# Minibinder design against a Pentapetalae nuclear transport protein

Target, a putative nuclear transport protein from Pentapetalae, or one domain of it: MEEQAEMVGRAFVDHYYHLFDTERASLSSLYQPTSMLSFEGQKIFGVDDITSKLNQLPFDQCKHLISTIDSQPSSPTGGIVVFVSGSLQLPGEEHHLRFSQMFHLIPTPQGSFFLQNDIFRLNYG

Starting design: SPPEEIIRAMEEILENAPPDKKGAAKFMKYEVLNGIRMAEEAGLSEEELREALRKIRERVRAFKEKLANQ

Computed backbone of the complex, before any changes:
Amino acid sequence: MEEQAEMVGRAFVDHYYHLFDTERASLSSLYQPTSMLSFEGQKIFGVDDITSKLNQLPFDQCKHLISTIDSQPSSPTGGIVVFVSGSLQLPGEEHHLRFSQMFHLIPTPQGSFFLQNDIFRLNYG
Amino acid sequence: SPPEEIIRAMEEILENAPPDKKGAAKFMKYEVLNGIRMAEEAGLSEEELREALRKIRERVRAFKEKLANQ
């Protein structure tokens, strides 16, 4: 359980940010109609609105640099909470923006995972 | 056995995946492992279990084809 949550969490984080940084439109496959994103305090519901928000962000050609990943099982039924800290590098910028992000992964009946909750914060200081 | 065959197929896909797709393949492997565990724990009839495993095998095949077409 705990080892599985750690392994799944790390693999998910690597996959998520690779898609975000290289194929942002493909992030829609990770959300469901019940999903919720909090982006800097703005609450956005559902896969269509979430992916629209993410694709509109001024993060073209960004690179997420991950510092820490913490994963925990959220329930005995297979949910996983993942907390990420890191920095965001934008083209032409020498200093990086710090960020924190929490993901709550829920298994489908078939064993795949989707993002039920997603909370993103830039950490200004 | 069918679960072991599915796992072996996914591990082969991960081993042969291009570097930029290793992350996606690794995540898919853990999804497959979770799906097999859930099916085995669900108290399904033998027929229902075979159908659940067949669906997982099809997802693995579809994923392999997706990688090959990129």

Every structure and binding effect described here is a computational prediction, not a measurement.

## Helix 2 opposite the target's H15 and Q110–F113

The first candidate, A24K, is expected to weaken binding. A24, on the binder's helix 2, only grazes the target's H15, and with lysine there the complex has no reliable model. A long, charged side chain may fit poorly beside that histidine. The starting sequence remains the working design.

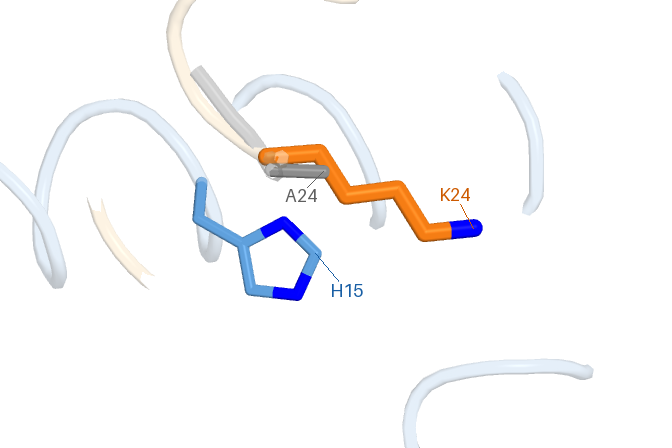
A24K beside the target's H15, with the old side chain gray, the new one orange and target residues blue. Here and below, any dashes link polar atoms that lie close in one sampled model; the text counts only contacts that most of the models share.

Following E31R, the complex shows severely impaired predicted binding. The binder's E31 rests against the target's S112 and hydrogen-bonds to the backbone of F113. Arginine is longer and cannot accept a hydrogen bond with its side chain, which may be why no convincing binding mode emerges. E31 stays.

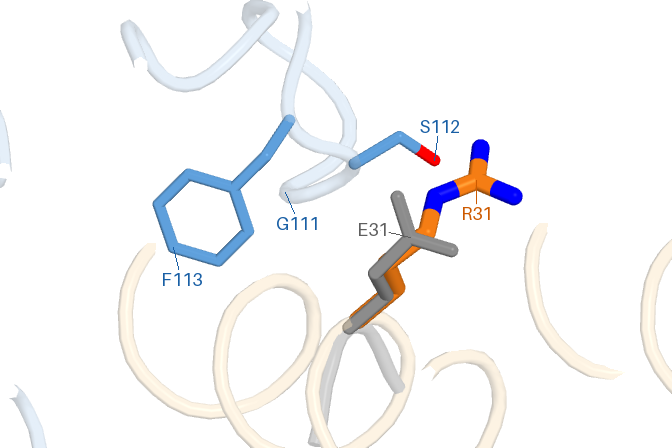
E31R, overlaid on the earlier design's pose, with the target's G111, S112 and F113.

The predicted outcome for I7T+E31Q+G35A is a large gain of affinity. T7, on the binder's helix 1, makes no lasting target contact, just as I7 made none. Q31 keeps glutamate's contacts with the target's S112 and F113, and A35, like glycine, only brushes Q110 and G111. The binder's K26 now also meets the target's A11.

A neutral amide may be easier to bury than a carboxylate, and alanine may steady helix 2, but this candidate cannot separate those effects. All three mutations enter the working design.

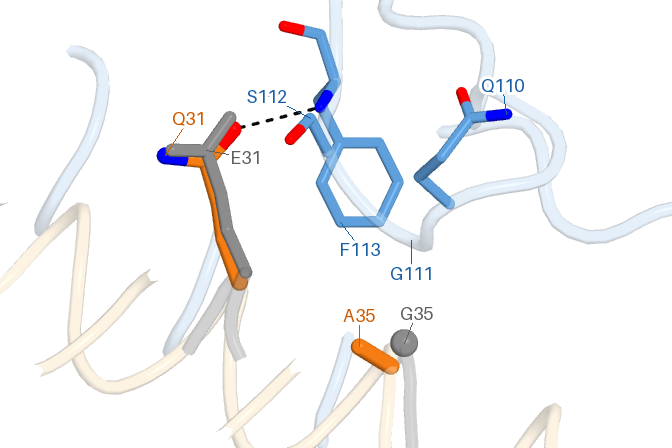
E31Q and G35A beside the target's Q110, G111, S112 and F113.

The bottom line on A35I is much poorer predicted binding. Alanine sits just within reach of the target's Q110 and G111, whereas isoleucine leaves the binder's placement uncertain. A side chain that branches so near the backbone may crowd this spot. A35 is retained.

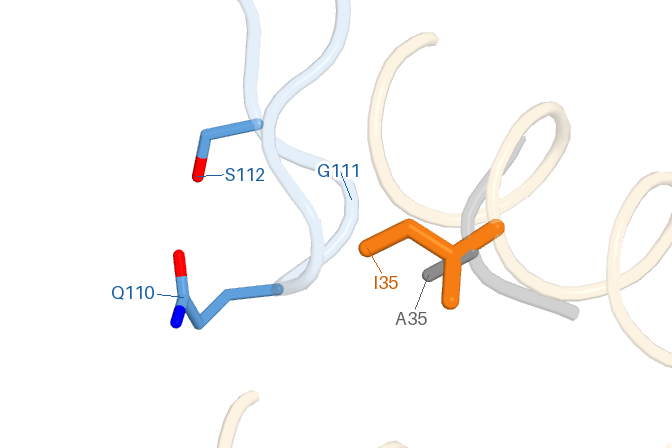
A35I near the target's Q110, G111 and S112.

## The start of helix 2 and the hydrogen bond at position 31

The modelled interaction of the G23P variant gains strength over the working design. The binder's G23 hardly reaches the target's A11 and H15, while proline lies against D14, H15 and H18. Proline is often well tolerated in a helix's first turn, and here its ring probably adds both contact surface and rigidity. P23 is carried forward.

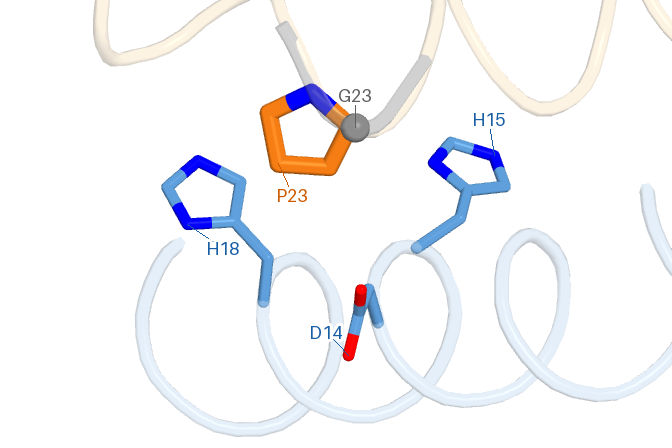
G23P with the target's D14, H15 and H18.

Predicted affinity for D20G+P23A is compromised. The binder's hydrogen bond from position 20 to the target's H18 survives, since it uses the backbone. A23 still touches D14 and H15 but loses proline's contact with H18. That loss, or the flexibility glycine brings, could account for the decline. Neither mutation is kept.

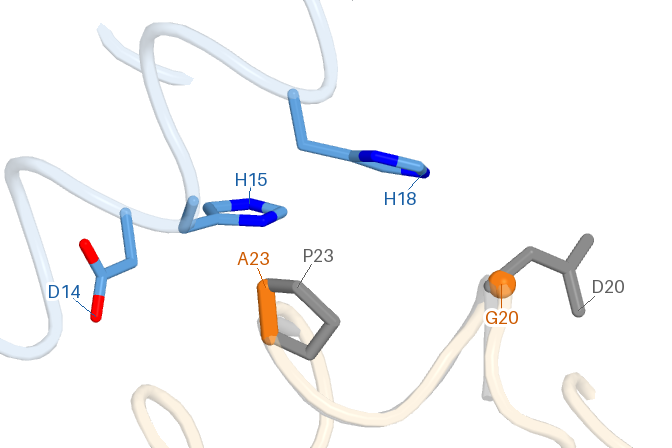
P23A and D20G facing the target's D14, H15 and H18.

Q31E is expected to weaken binding sharply. Restoring the original glutamate gives no dependable model, where glutamine had contacted the target's S112 and bonded to the F113 backbone. Glutamate made those same contacts in the starting design, so it can fit. In the present background, however, this single change points to a strong preference for the neutral amide, and Q31 stays.

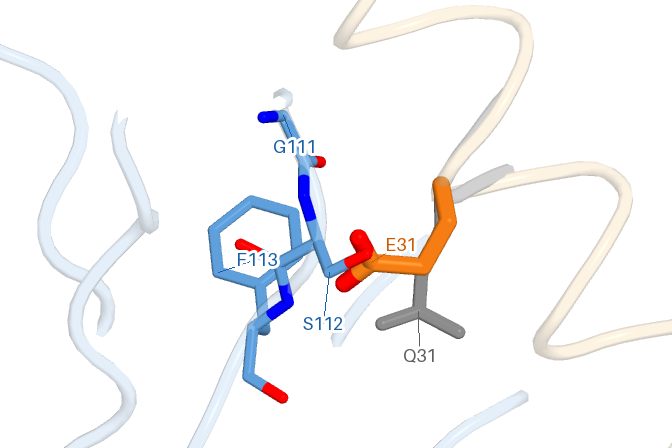
Q31E, superimposed on the earlier design's pose, with the target's G111, S112 and F113.

Following K22R+M28E, the complex shows improved predicted binding. Neither helix 2 position holds a steady target contact before or after. Elsewhere, the binder's M38 stops packing against the target's G111, and its R59 stops packing against Q110. The contacts therefore do not explain the gain. Both mutations join the working design.

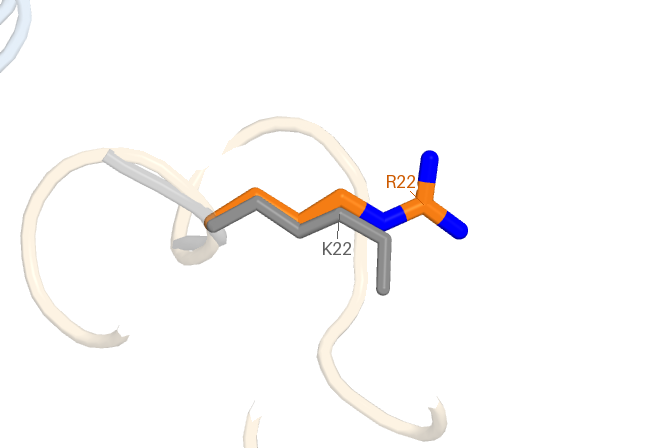
K22R, with no target residue near enough to be drawn.

## The middle of helix 2, across the target's helix and strand

The predicted outcome for K26Q+Q31L is a large loss of affinity. In the working design, K26 leans on the target's A11 and Q31 bonds to the F113 backbone; the double mutant cannot be placed with confidence. Leucine's inability to form that bond is a plausible cause, though K26Q may contribute. Both are dropped.

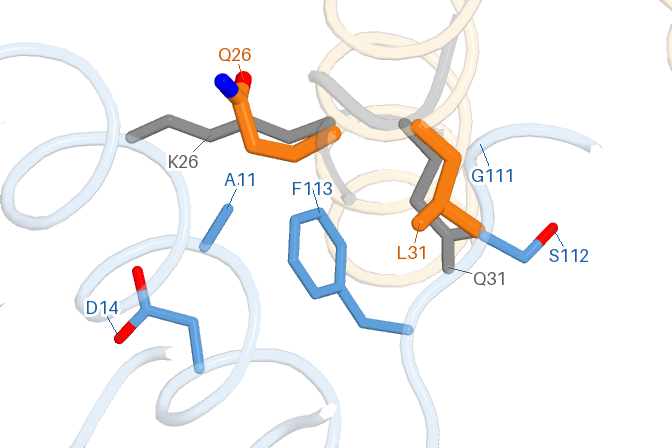
Q31L and K26Q, overlaid on the earlier design's pose, with the target's A11, D14, G111, S112 and F113.

The bottom line on Y30H is that predicted binding is essentially unaffected. The binder's tyrosine covers the target's M7 and V8, and the smaller histidine ring reaches only M7. The V8 contact thus seems to add little. With nothing gained, Y30 stays.

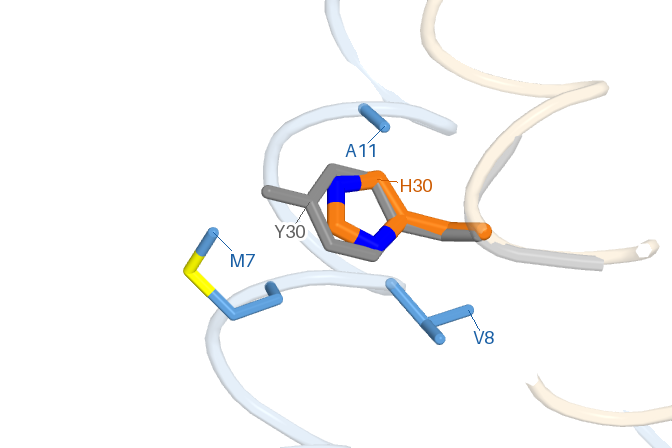
Y30H beside the target's M7, V8 and A11.

The modelled interaction of P23E+Y30M+A35M loses strength against the working design. Proline at this stage touches the target's H15 and H18; E23 touches both and also D14, bringing like charges together. M30 preserves the contacts with M7 and V8, and M35 presses against Q110, G111 and S112.

Meanwhile, the binder's M38 shifts from the target's P109 to G111, and its R59 loses hydrogen bonds to the Q110 backbone and S112. The bulk of M35 may displace these neighbors, so that added packing costs polar bonds, but no single mutation can be blamed. None is adopted.

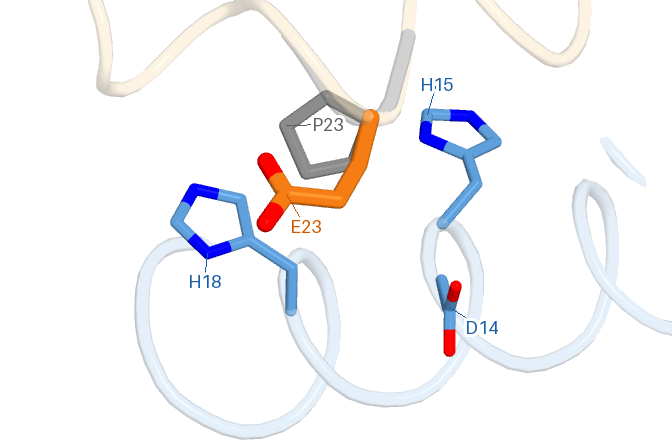
P23E with the target's D14, H15 and H18.

Predicted affinity for K26R+F27H is badly compromised. The binder's K26 normally meets the target's A11, and its F27 nestles against A11, F12 and H15. No trustworthy complex is found for the variant. A polar histidine probably suits this largely hydrophobic patch poorly, although the arginine's share is unknown. The working design is unchanged.

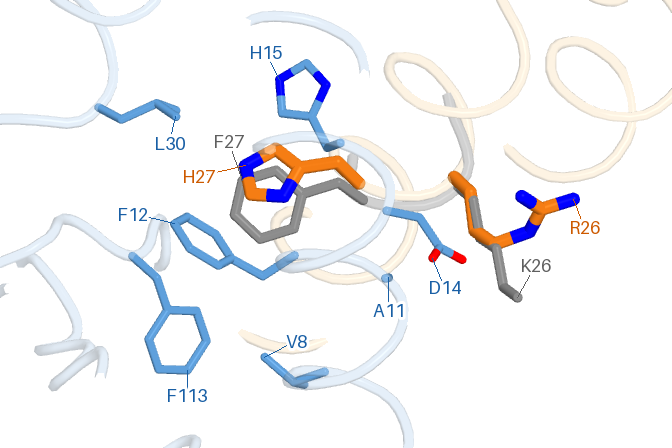
F27H and K26R with the target's V8, A11, F12, D14, H15, L30 and F113.

F27W+M38R is expected to weaken binding. W27 keeps phenylalanine's partners and adds the target's V8 and F113. R38 gives up methionine's contact with P109, instead touching P107 and hydrogen-bonding to the T77 backbone. The binder's P23 also loses contact with the target's H15. Either larger side chain might nudge helix 2 out of its preferred position, and both mutations are set aside.

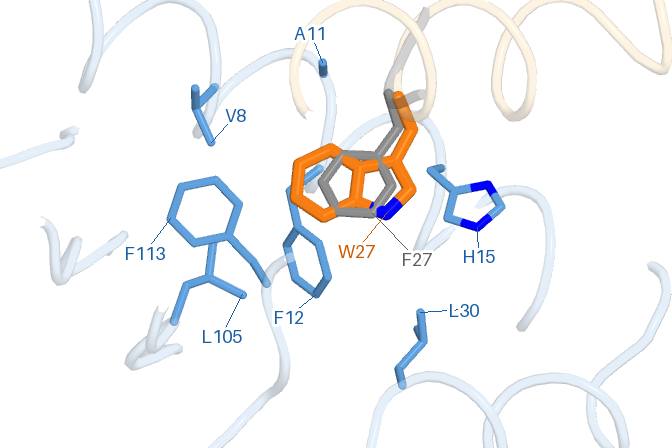
F27W among the target's V8, A11, F12, H15, L30, L105 and F113.

Following Y30L+Q31F+R37N, the complex shows greatly impaired predicted binding. The candidate replaces the binder residues that cover the target's M7 and V8, bond to the F113 backbone and bond to Q4, respectively, and its binding mode is unresolved. Phenylalanine cannot supply glutamine's hydrogen bond, and asparagine may be too short to reach Q4. The causes cannot be separated, and nothing is carried forward.

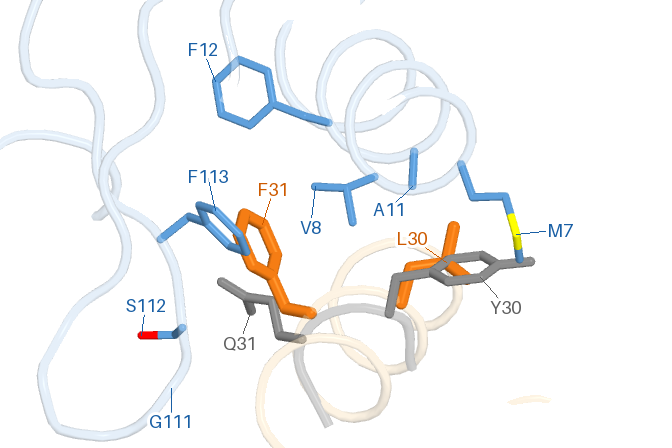
Q31F and Y30L with the target's M7, V8, A11, F12, G111, S112 and F113.

The predicted outcome for Q31V is a large loss of affinity. Valine is short, branched and nonpolar, so it cannot reproduce glutamine's bond to the target's F113 backbone, and the model no longer settles on a credible arrangement. Together with the arginine and glutamate results, this suggests that length, neutrality and hydrogen bonding all matter here. Q31 stays.

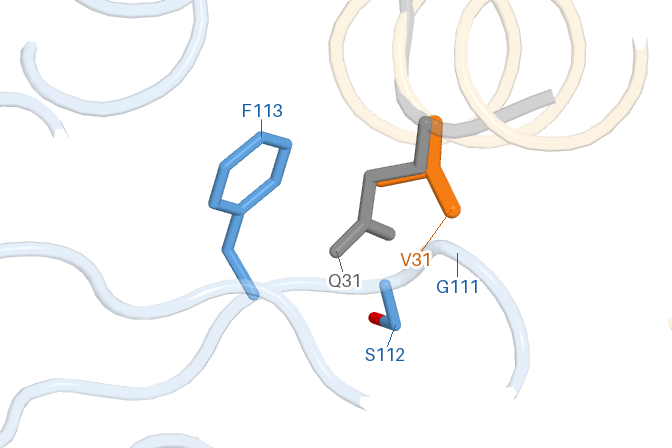
Q31V beside the target's G111, S112 and F113.

## Contacts with the target's A11, M7 and Q110

The bottom line on K26T is little or no change in predicted binding. The binder's lysine lies against the target's A11, which threonine scarcely reaches. Neither that contact nor the positive charge appears essential, hinting that the earlier losses involving position 26 came mainly from the accompanying mutations. K26 remains.

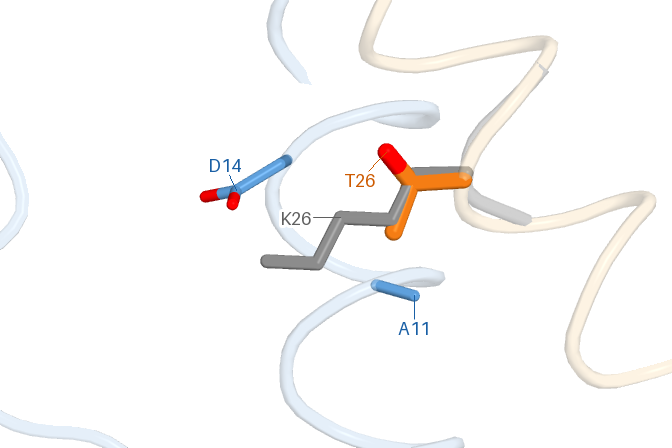
K26T near the target's A11 and D14.

The modelled interaction of Y30M+A35N keeps roughly the strength of the working design. M30 covers the target's M7 and V8 as tyrosine does. N35 turns alanine's glancing contact into packing against Q110 and a hydrogen bond to its backbone, and the binder's N34 gains packing against G111. The new bond may merely repay the cost of removing water from the amide. Neither mutation is adopted.

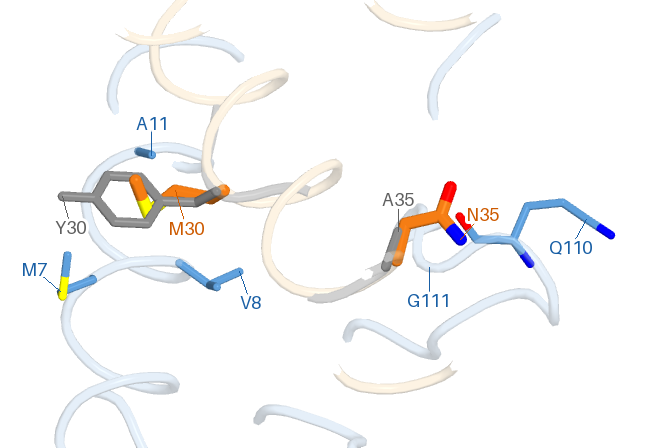
Y30M and A35N with the target's M7, V8, A11, Q110 and G111.

## The resulting design

The best design overall carries I7T+K22R+G23P+M28E+E31Q+G35A. Its interface is modelled with confidence, and it is predicted to bind far better than the starting design.

Final sequence: SPPEEITRAMEEILENAPPDKRPAAKFEKYQVLNAIRMAEEAGLSEEELREALRKIRERVRAFKEKLANQ

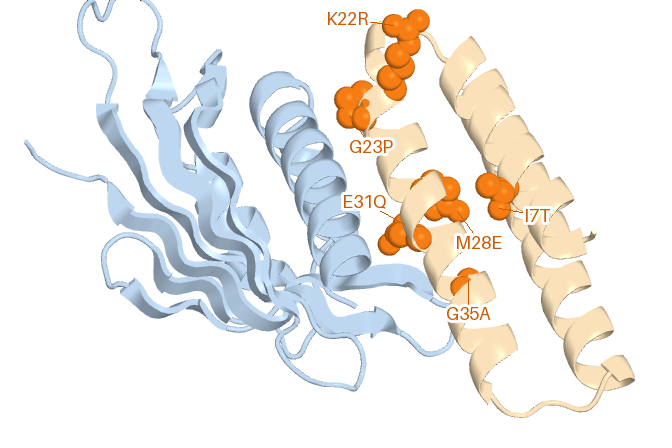
The whole final complex, with the target pale blue, the binder pale orange and side chains that differ from the start as orange spheres.

## What this target wants from a binder

The predictions favor a helix that spans the target's helical face from Q4 to H18 and its neighboring P109–F113 stretch. The clearest preference is for glutamine at binder position 31, bonded to the target's F113 backbone. Every candidate that replaces it with a charged or hydrophobic residue fares much worse. Phenylalanine is favored at binder position 27, against the target's A11, F12 and H15, although its alternatives appear only alongside other mutations.

At the start of the helix, the models favor proline at binder position 23 against the target's histidines, with alanine rather than lysine at 24. Position 35 suits alanine and appears to accept asparagine, while isoleucine is disfavored and methionine is suspect. Positions 26 and 30 are more forgiving, accepting threonine at the former and histidine or, apparently, methionine at the latter.

The supporting contacts are also worth preserving, though none is tested alone. The binder's D20 backbone bonds to the target's H18, N34 to Q4 and the G111 backbone, R37 to Q4, and R59 on helix 3 to the Q110 backbone and S112, while M38 rests on P109. The predictions give no reason to add bulk simply to touch more of the target, especially where it disturbs these contacts.